The starting design was an antibody Fv modeled against a bacterial DUF2190 domain-containing protein.

Target sequence: MTALTEDKQIELQDGVEKAFPVAASQKIFGGALACVNAAGYALEGSDTAALIFQGIAMNQKDNSSGANGDLDVVIRRKGLVKVILDTAITQANVGDKVYLVDDQTVDVVGETTNDILCGVIVGYIDSTHAWIDIEPAVNQAS

Starting heavy and light chains: VH: EVQLQQSGAEVVRSGASVKLSCTASGFSISNYFMHWVKQRPEKGLEWIGWIFGETETIYVPKFQGKATMTADTSSNTAYLQLSSLTSEDTAVYYCNALKRLFGGKSDYWGQGTLVTVSA VL: DIVMTQSQKFMSTSVGDRVSITCKASQNIRYKLAWYQQKPGQSPKLMIYSASKRYTGVPDRFTGSGSGTDFTLTISNMQSEDLADYFCQQLFNYPWTFGAGTKLELK

Structure prediction before any mutation:
Amino acid sequence: MTALTEDKQIELQDGVEKAFPVAASQKIFGGALACVNAAGYALEGSDTAALIFQGIAMNQKDNSSGANGDLDVVIRRKGLVKVILDTAITQANVGDKVYLVDDQTVDVVGETTNDILCGVIVGYIDSTHAWIDIEPAVNQAS
Amino acid sequence: EVQLQQSGAEVVRSGASVKLSCTASGFSISNYFMHWVKQRPEKGLEWIGWIFGETETIYVPKFQGKATMTADTSSNTAYLQLSSLTSEDTAVYYCNALKRLFGGKSDYWGQGTLVTVSA
Amino acid sequence: DIVMTQSQKFMSTSVGDRVSITCKASQNIRYKLAWYQQKPGQSPKLMIYSASKRYTGVPDRFTGSGSGTDFTLTISNMQSEDLADYFCQQLFNYPWTFGAGTKLELK
């Protein structure tokens, strides 16, 4: 295949949401921070080695009895989301990176094992809640 | 050395109030959720709530109005005030400092303060 | 409120035994479960957090397992210093509730 020599009709999506095949034996809740594993199948976010953050699951998908890819989940790849902080924060943490603890909980630098980036704090709510922007984390190469 | 030192035992009359203290050394309470836990022999352990900083609090509903948590970060001390004391308030009260909202990693306990409510 | 049930109030054991203490939650609490040890006249000490993670300094003979509603604290090769009360606590939804405890006693 070579470079184009004429106009091409392009299939295009806006990239805000994307369907991903769900990993075997997994259940993903709507609103979950969601990842893909090393094989590229979606599962709930956690502090687990080799996971790559993808965004927010839009609906529940229960693949508990299924094989890899028996169901798809739609993941939203952009937006500000409220999350729980396992280590307390203050207003001074606005701008800080956050890393996955579980499918609704994040932590600040130095507080996770696998350091899976899932966003940047953009709004302080209280010591245990913040708005995070997920887009910087979704855009990172693995 | 990390330590939480609680104030001494109290014998108080029914209907009175008491204020317990919990002073930290080796860490700053401003970085911890400061919990209070009530223990009676036949009733076990009861979580009262936590305070973070000087103003952010969560209380178990049954303790609202009974218990008031405060803190003074400059003296590194958390306080528990119990009001309108009854015999049901006779217990050991622990302060418990947690680094994490959901526990683990840094978890420190005071030695406990016995409160005895007399008729 | 989430009720934490430790069905055995007392357990008789001997040094060297394998002991399993159970805790059942009234609803799914995922992995938000801690185990505490308390000896007479002492404050509670954290042994296990997040259902299965050992706290710093806790011997590896202590193992936490389970998720959802059914949890177990296992002590392999029981030692005399392990005789204590053991309490589970959930940290999933407020209030952070405790089980009633299980006391290990020498047989």

Residues are numbered sequentially along each chain. All structures and effects on binding here were computed, and none has been tested experimentally.

The heavy chain sat mainly on the target's loops. Heavy-chain F33, F52 and E56 gathered around target A88, S127 and T128, while heavy-chain R100, L101 and F102 in CDR-H3 surrounded target D86. Light-chain R30 and K32 formed salt bridges with acidic target residues.

## Heavy-chain E56N, light-chain R30H

Carrying heavy-chain E56N and light-chain R30H, the Fv was predicted to bind far more weakly than the starting design. The glutamate had hydrogen-bonded to target S127, and the arginine had paired with target E44 and D103. Both replacements were shorter and largely uncharged, but the variant could not be placed reliably, and neither could be blamed alone.

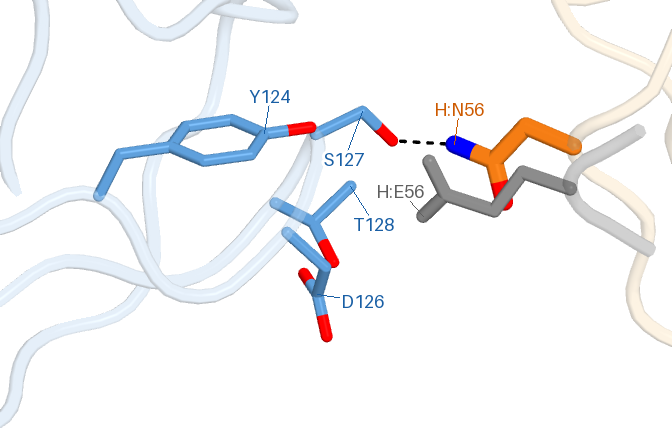
Heavy-chain E56N near target D126 and S127, with the old side chain in gray, the new one in orange and the target in blue. Each close-up shows one of several predicted models, with close polar atoms joined by dashes; the discussion ignores those that don't recur across predictions.

## Heavy-chain F33G, light-chain R30V

Predicted binding under heavy-chain F33G and light-chain R30V was severely impaired. Glycine removed the ring lying against target A88 and T128, and valine could not replace the arginine's salt bridges. Either loss might explain why no dependable complex emerged.

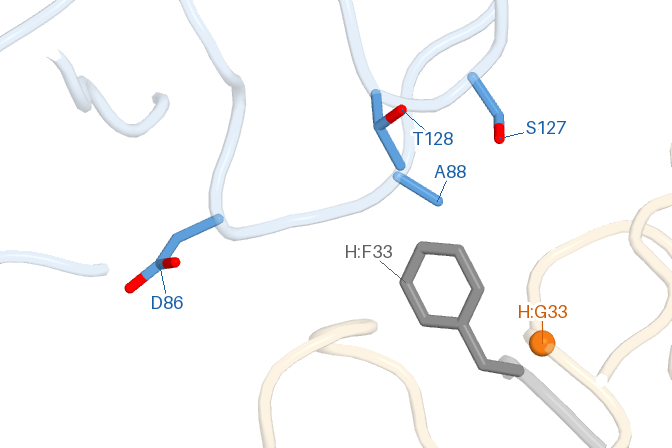
Heavy-chain F33G beside target A88 and T128.

## Heavy-chain R100L

The computed outcome of heavy-chain R100L was a large loss of binding. The arginine had formed salt bridges with target D86, D107 and E111 and a hydrogen bond with T87. The new pose was uncertain, but a greasy, branched side chain plausibly sat poorly among those carboxylates.

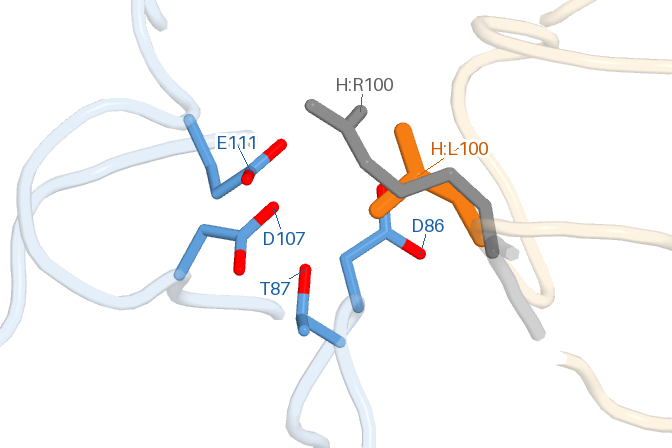
Heavy-chain R100L with target D86, T87, D107 and E111.

## Heavy-chain F33Q

With heavy-chain F33Q, the Fv was expected to be a much weaker binder. Its position on the target became unclear. Flexible, polar glutamine was probably a poor substitute for a flat ring against the methyl groups of target A88 and T128.

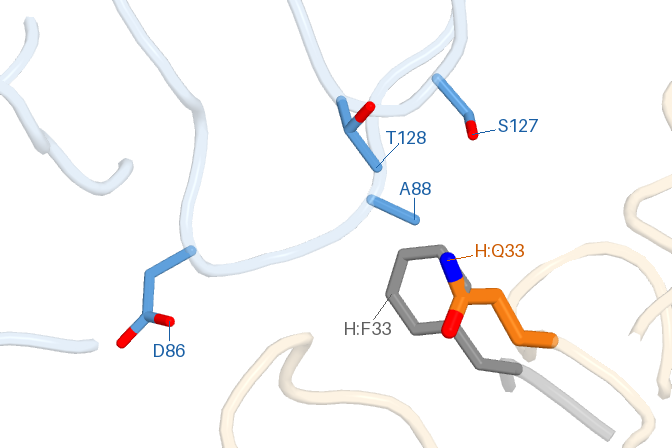
Heavy-chain F33Q near target A88, S127 and T128.

## Heavy-chain L101R, light-chain K32L

Modeled binding fell sharply under heavy-chain L101R and light-chain K32L. The pair put a charge where leucine had nestled against target D86 and T128, and removed the lysine that paired with target D102. No trustworthy pose resulted, and the two effects could not be separated.

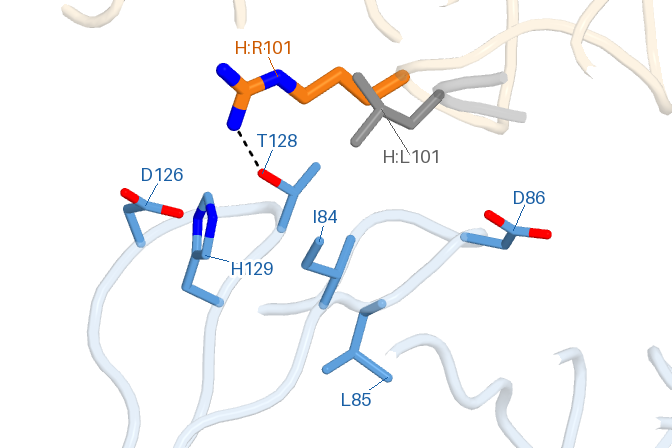
Heavy-chain L101R near target I84, D86 and T128.

## Heavy-chain E56G, heavy-chain F102K

Heavy-chain E56G and F102K together brought a large predicted loss. Glycine had no side chain to offer target S127, and lysine replaced a ring that had rested on target I84 and T105. Either change could have contributed to the uncertain docking.

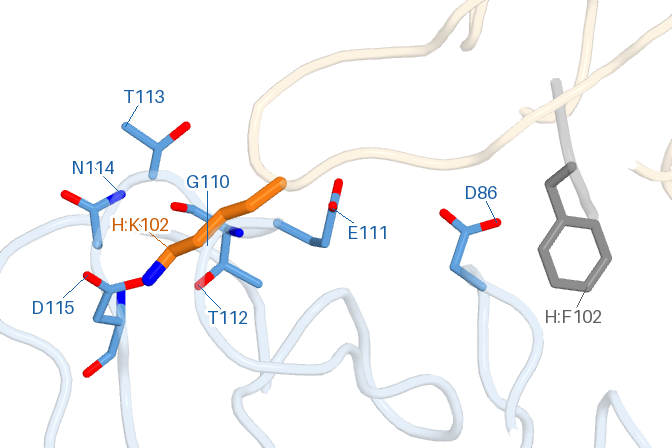
Heavy-chain F102K, laid onto the earlier design's pose, with target D86 and E111.

## Heavy-chain R100V, heavy-chain L101K

Carrying heavy-chain R100V and L101K, the Fv probably bound far less well, and it could not be docked convincingly. The mutations shifted a positive charge one position along CDR-H3. This may have left valine facing the target's acids and lysine in leucine's snug spot by target T128.

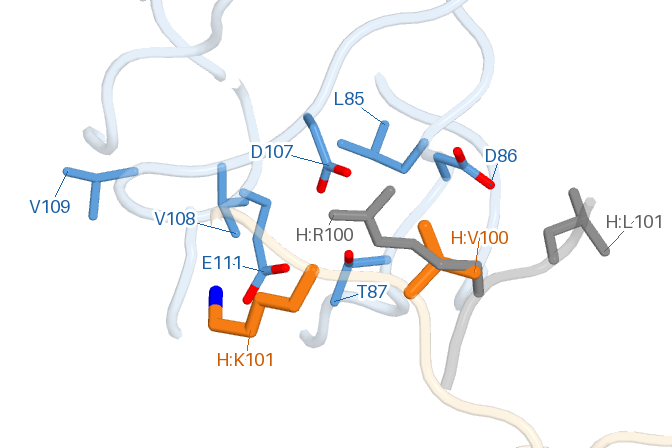
Heavy-chain R100V and L101K, laid onto the earlier design's pose, near target D86, D107 and E111.

## Heavy-chain F33W, light-chain K32R

Predicted binding under heavy-chain F33W and light-chain K32R improved, and this variant became the running best. Tryptophan kept the contacts with target A88 and T128, spread to T87 and S127, and hydrogen-bonded to S127. Arginine preserved the salt bridge with target D102. The broader ring was an appealing explanation, though neither mutation was tested alone.

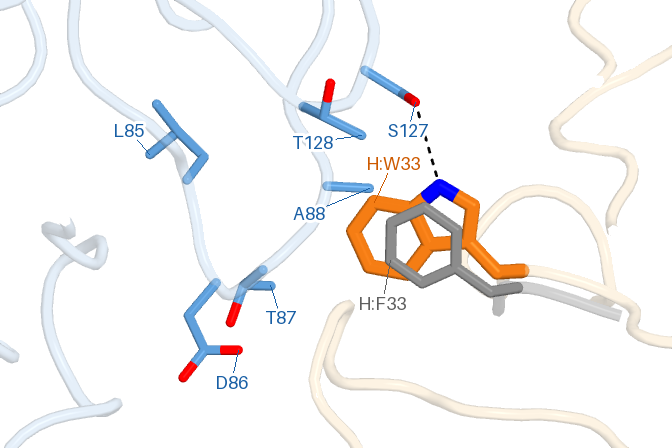
Heavy-chain F33W with target T87, A88, S127 and T128.

## Heavy-chain W33A, heavy-chain L101N

The computed result of heavy-chain W33A and L101N was a large loss against the running best. Alanine retained none of tryptophan's contacts. Asparagine kept the backbone hydrogen bond with target D86 and added a bond to the backbone of target L85, but no longer packed against D86. New contacts elsewhere, including heavy-chain F52 with target T90, apparently did not compensate.

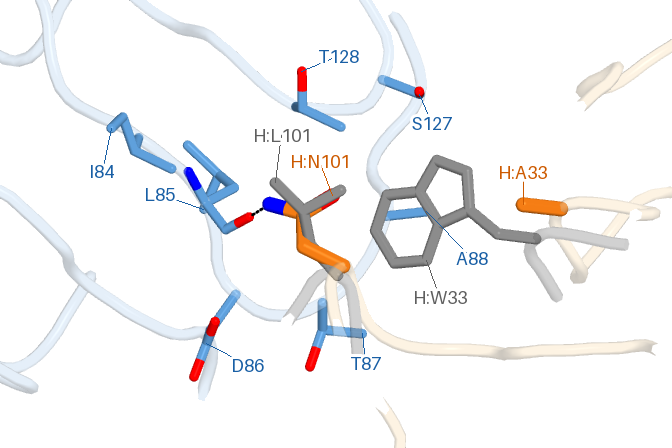
Heavy-chain W33A and L101N near target L85, D86, A88 and T128.

## Heavy-chain L101N, heavy-chain K105H

With heavy-chain L101N and K105H, the Fv was expected to be weaker than the running best. Asparagine held leucine's contacts and again bonded to the backbone of target L85. Histidine, however, lost the salt bridge that lysine had made with target E111, and heavy-chain W50 lost touch with target T128. The missing charge may have mattered, though its effect was not isolated.

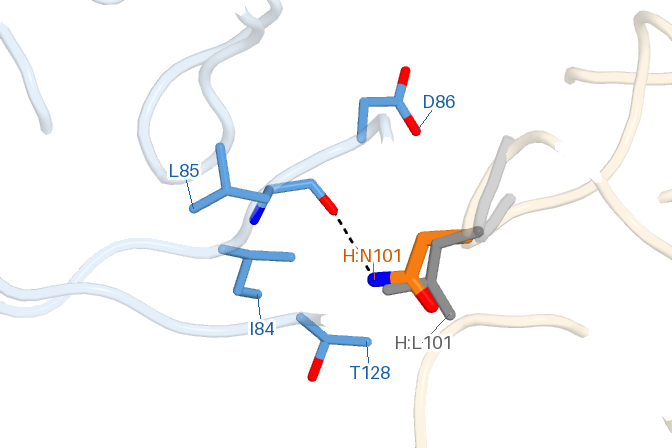
Heavy-chain L101N beside target L85, D86 and T128.

## Heavy-chain E56H

Modeled binding was badly impaired by heavy-chain E56H, leaving the pose in doubt. Although the glutamate lay close to the like-charged target D126, it hydrogen-bonded to both the backbone and side chain of target S127. A histidine ring probably could not reproduce that arrangement.

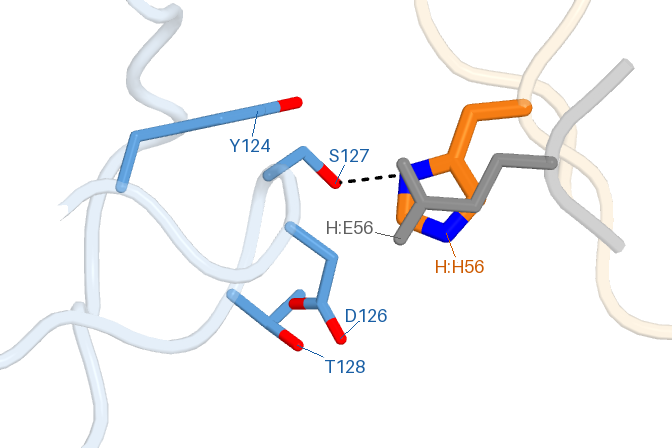
Heavy-chain E56H near target D126 and S127.

## Heavy-chain N31D

The predicted outcome of heavy-chain N31D was an improvement, making it the new running best. Neither asparagine nor aspartate made lasting contact with the target from this CDR-H1 position. Nearby, heavy-chain W33 gained contact with target D86, so the loop may have settled differently, but the contacts offered no firm explanation.

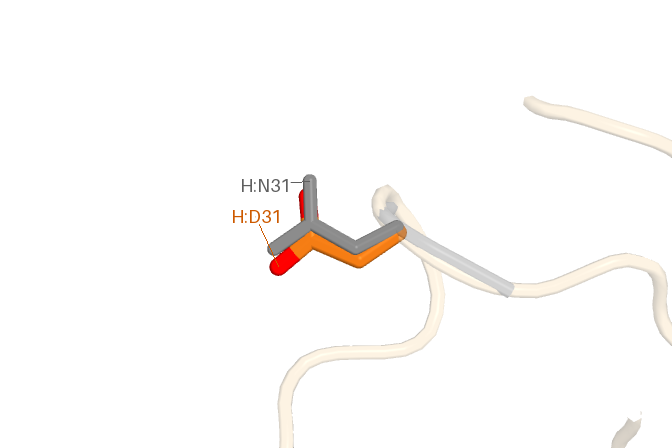
Heavy-chain N31D, with no target residue close enough to be drawn.

## Heavy-chain L101R

Carrying heavy-chain L101R, the Fv was predicted to bind much more weakly than the running best. Arginine kept the backbone bond with target D86 and touched target I84 and T128, but formed no salt bridge. Heavy-chain W33 lost contact with target D86, and heavy-chain W50 with target T128. The long side chain seemed to disturb its neighbors' fit, despite some new contacts elsewhere.

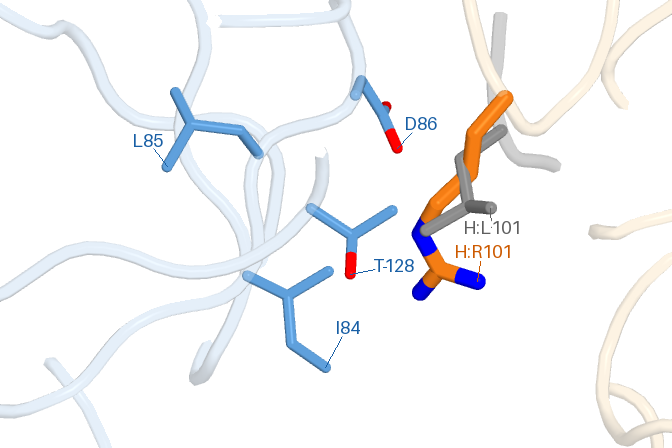
Heavy-chain L101R with target I84, D86 and T128.

## Heavy-chain E56K

Computed binding dropped steeply under heavy-chain E56K, and no credible pose was found. A positive charge next to target D126 looks attractive on paper, but lysine's side chain cannot accept hydrogen bonds. As with histidine, the result suggested that glutamate's fit to target S127 outweighed the nearby repulsion.

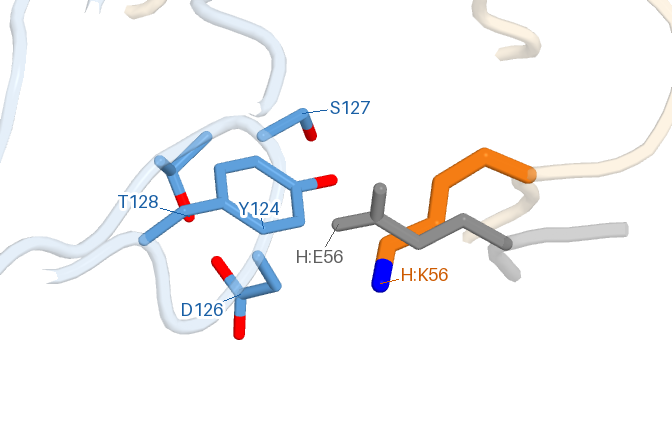
Heavy-chain E56K beside target D126 and S127.

## Heavy-chain L101M

Heavy-chain L101M produced a loss in predicted binding. Methionine retained the backbone bond with target D86 but not leucine's packing against target D86 and T128. Heavy-chain W33 and W50 also lost contacts, although light-chain R32 gained a salt bridge with target D86. Leucine's branched shape appeared to matter as well as its hydrophobicity.

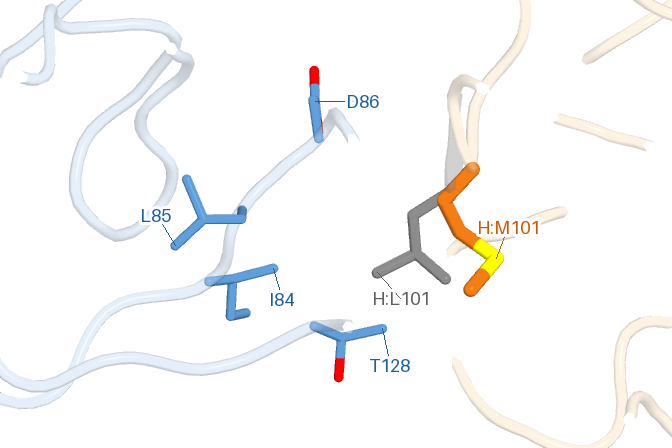
Heavy-chain L101M near target D86 and T128.

## Heavy-chain F52N

With heavy-chain F52N, the Fv was probably a far weaker binder. Asparagine only grazed target A88 and S127, which the phenyl ring had covered. Heavy-chain W33 also lost its hydrogen bond to target S127, and heavy-chain W50 its contact with target T128, suggesting that these aromatic residues supported one another.

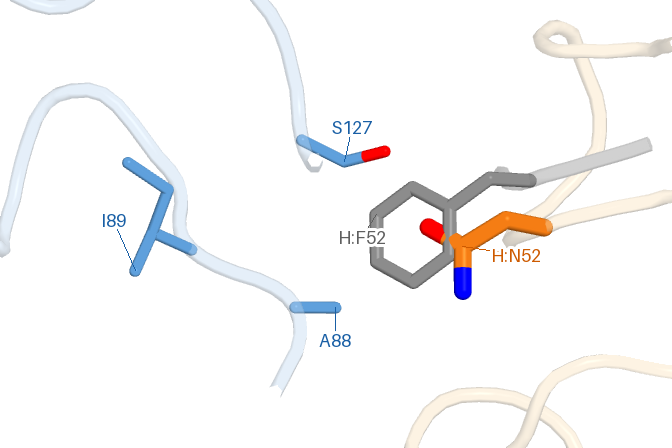
Heavy-chain F52N with target A88 and S127.

## Heavy-chain R100G

Predicted binding improved under heavy-chain R100G, which was carried forward. Glycine gave up arginine's salt bridges with target D86, D107 and E111 and scarcely met D86. However, heavy-chain K105 gained a salt bridge with target D86 and a hydrogen bond to T87, and heavy-chain F52 reached target T90. Glycine may have made room for the lysine to serve the acidic cluster. The leucine and valine tried earlier could have obstructed it, though they were tested in the starting design.

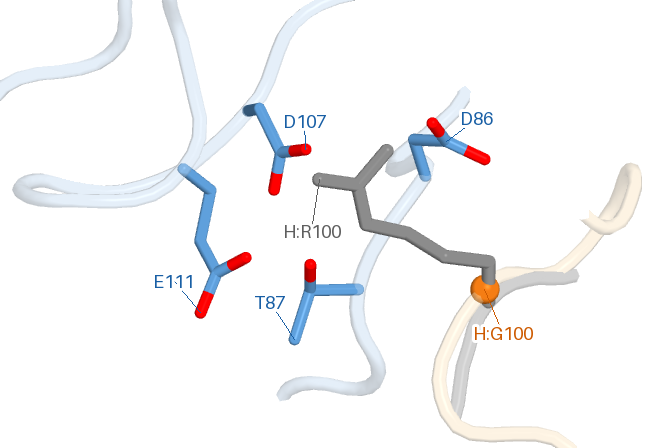
Heavy-chain R100G with target D86, T87, D107 and E111.

## What the predictions favor

That last variant was the best overall, combining heavy-chain N31D, F33W and R100G with light-chain K32R. Its interface was modeled with confidence, and it was predicted to bind far better than the starting design.

Final sequences: VH: EVQLQQSGAEVVRSGASVKLSCTASGFSISDYWMHWVKQRPEKGLEWIGWIFGETETIYVPKFQGKATMTADTSSNTAYLQLSSLTSEDTAVYYCNALKGLFGGKSDYWGQGTLVTVSA VL: DIVMTQSQKFMSTSVGDRVSITCKASQNIRYRLAWYQQKPGQSPKLMIYSASKRYTGVPDRFTGSGSGTDFTLTISNMQSEDLADYFCQQLFNYPWTFGAGTKLELK

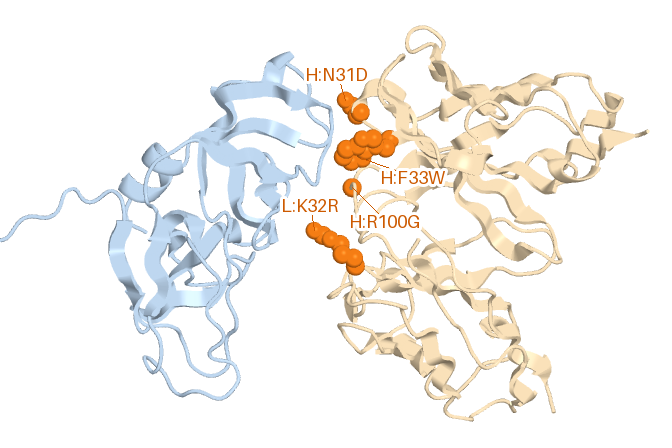
The final complex, with the target in pale blue, the binder in pale orange and side chains that differ from the start as orange spheres.

The predictions favor aromatic cover over target A88, S127 and T128, supplied by tryptophan at heavy-chain 33 and phenylalanine at 52, with heavy-chain W50 alongside. They favor leucine at heavy-chain 101 against target D86 and T128, and glutamate at heavy-chain 56 to hydrogen-bond with target S127. Heavy-chain F102 covered target I84 but was never changed alone, and the preference for heavy-chain D31 remained unexplained.

The target's acids appear to want well-placed positive charges. Heavy-chain K105 met target D86, D107 and E111, with glycine favored at heavy-chain 100. Light-chain R30 met target E44 and D103, while light-chain R32, helped by a hydrogen bond from its neighbor Y31, met target D102.

The models argue against small or polar replacements for the rings at heavy-chain 33 and 52, and against branched hydrophobic residues at heavy-chain 100. They also discourage adding positive charge simply because the site is acidic: every basic residue tried at heavy-chain 56 or 101 came with much weaker predicted binding.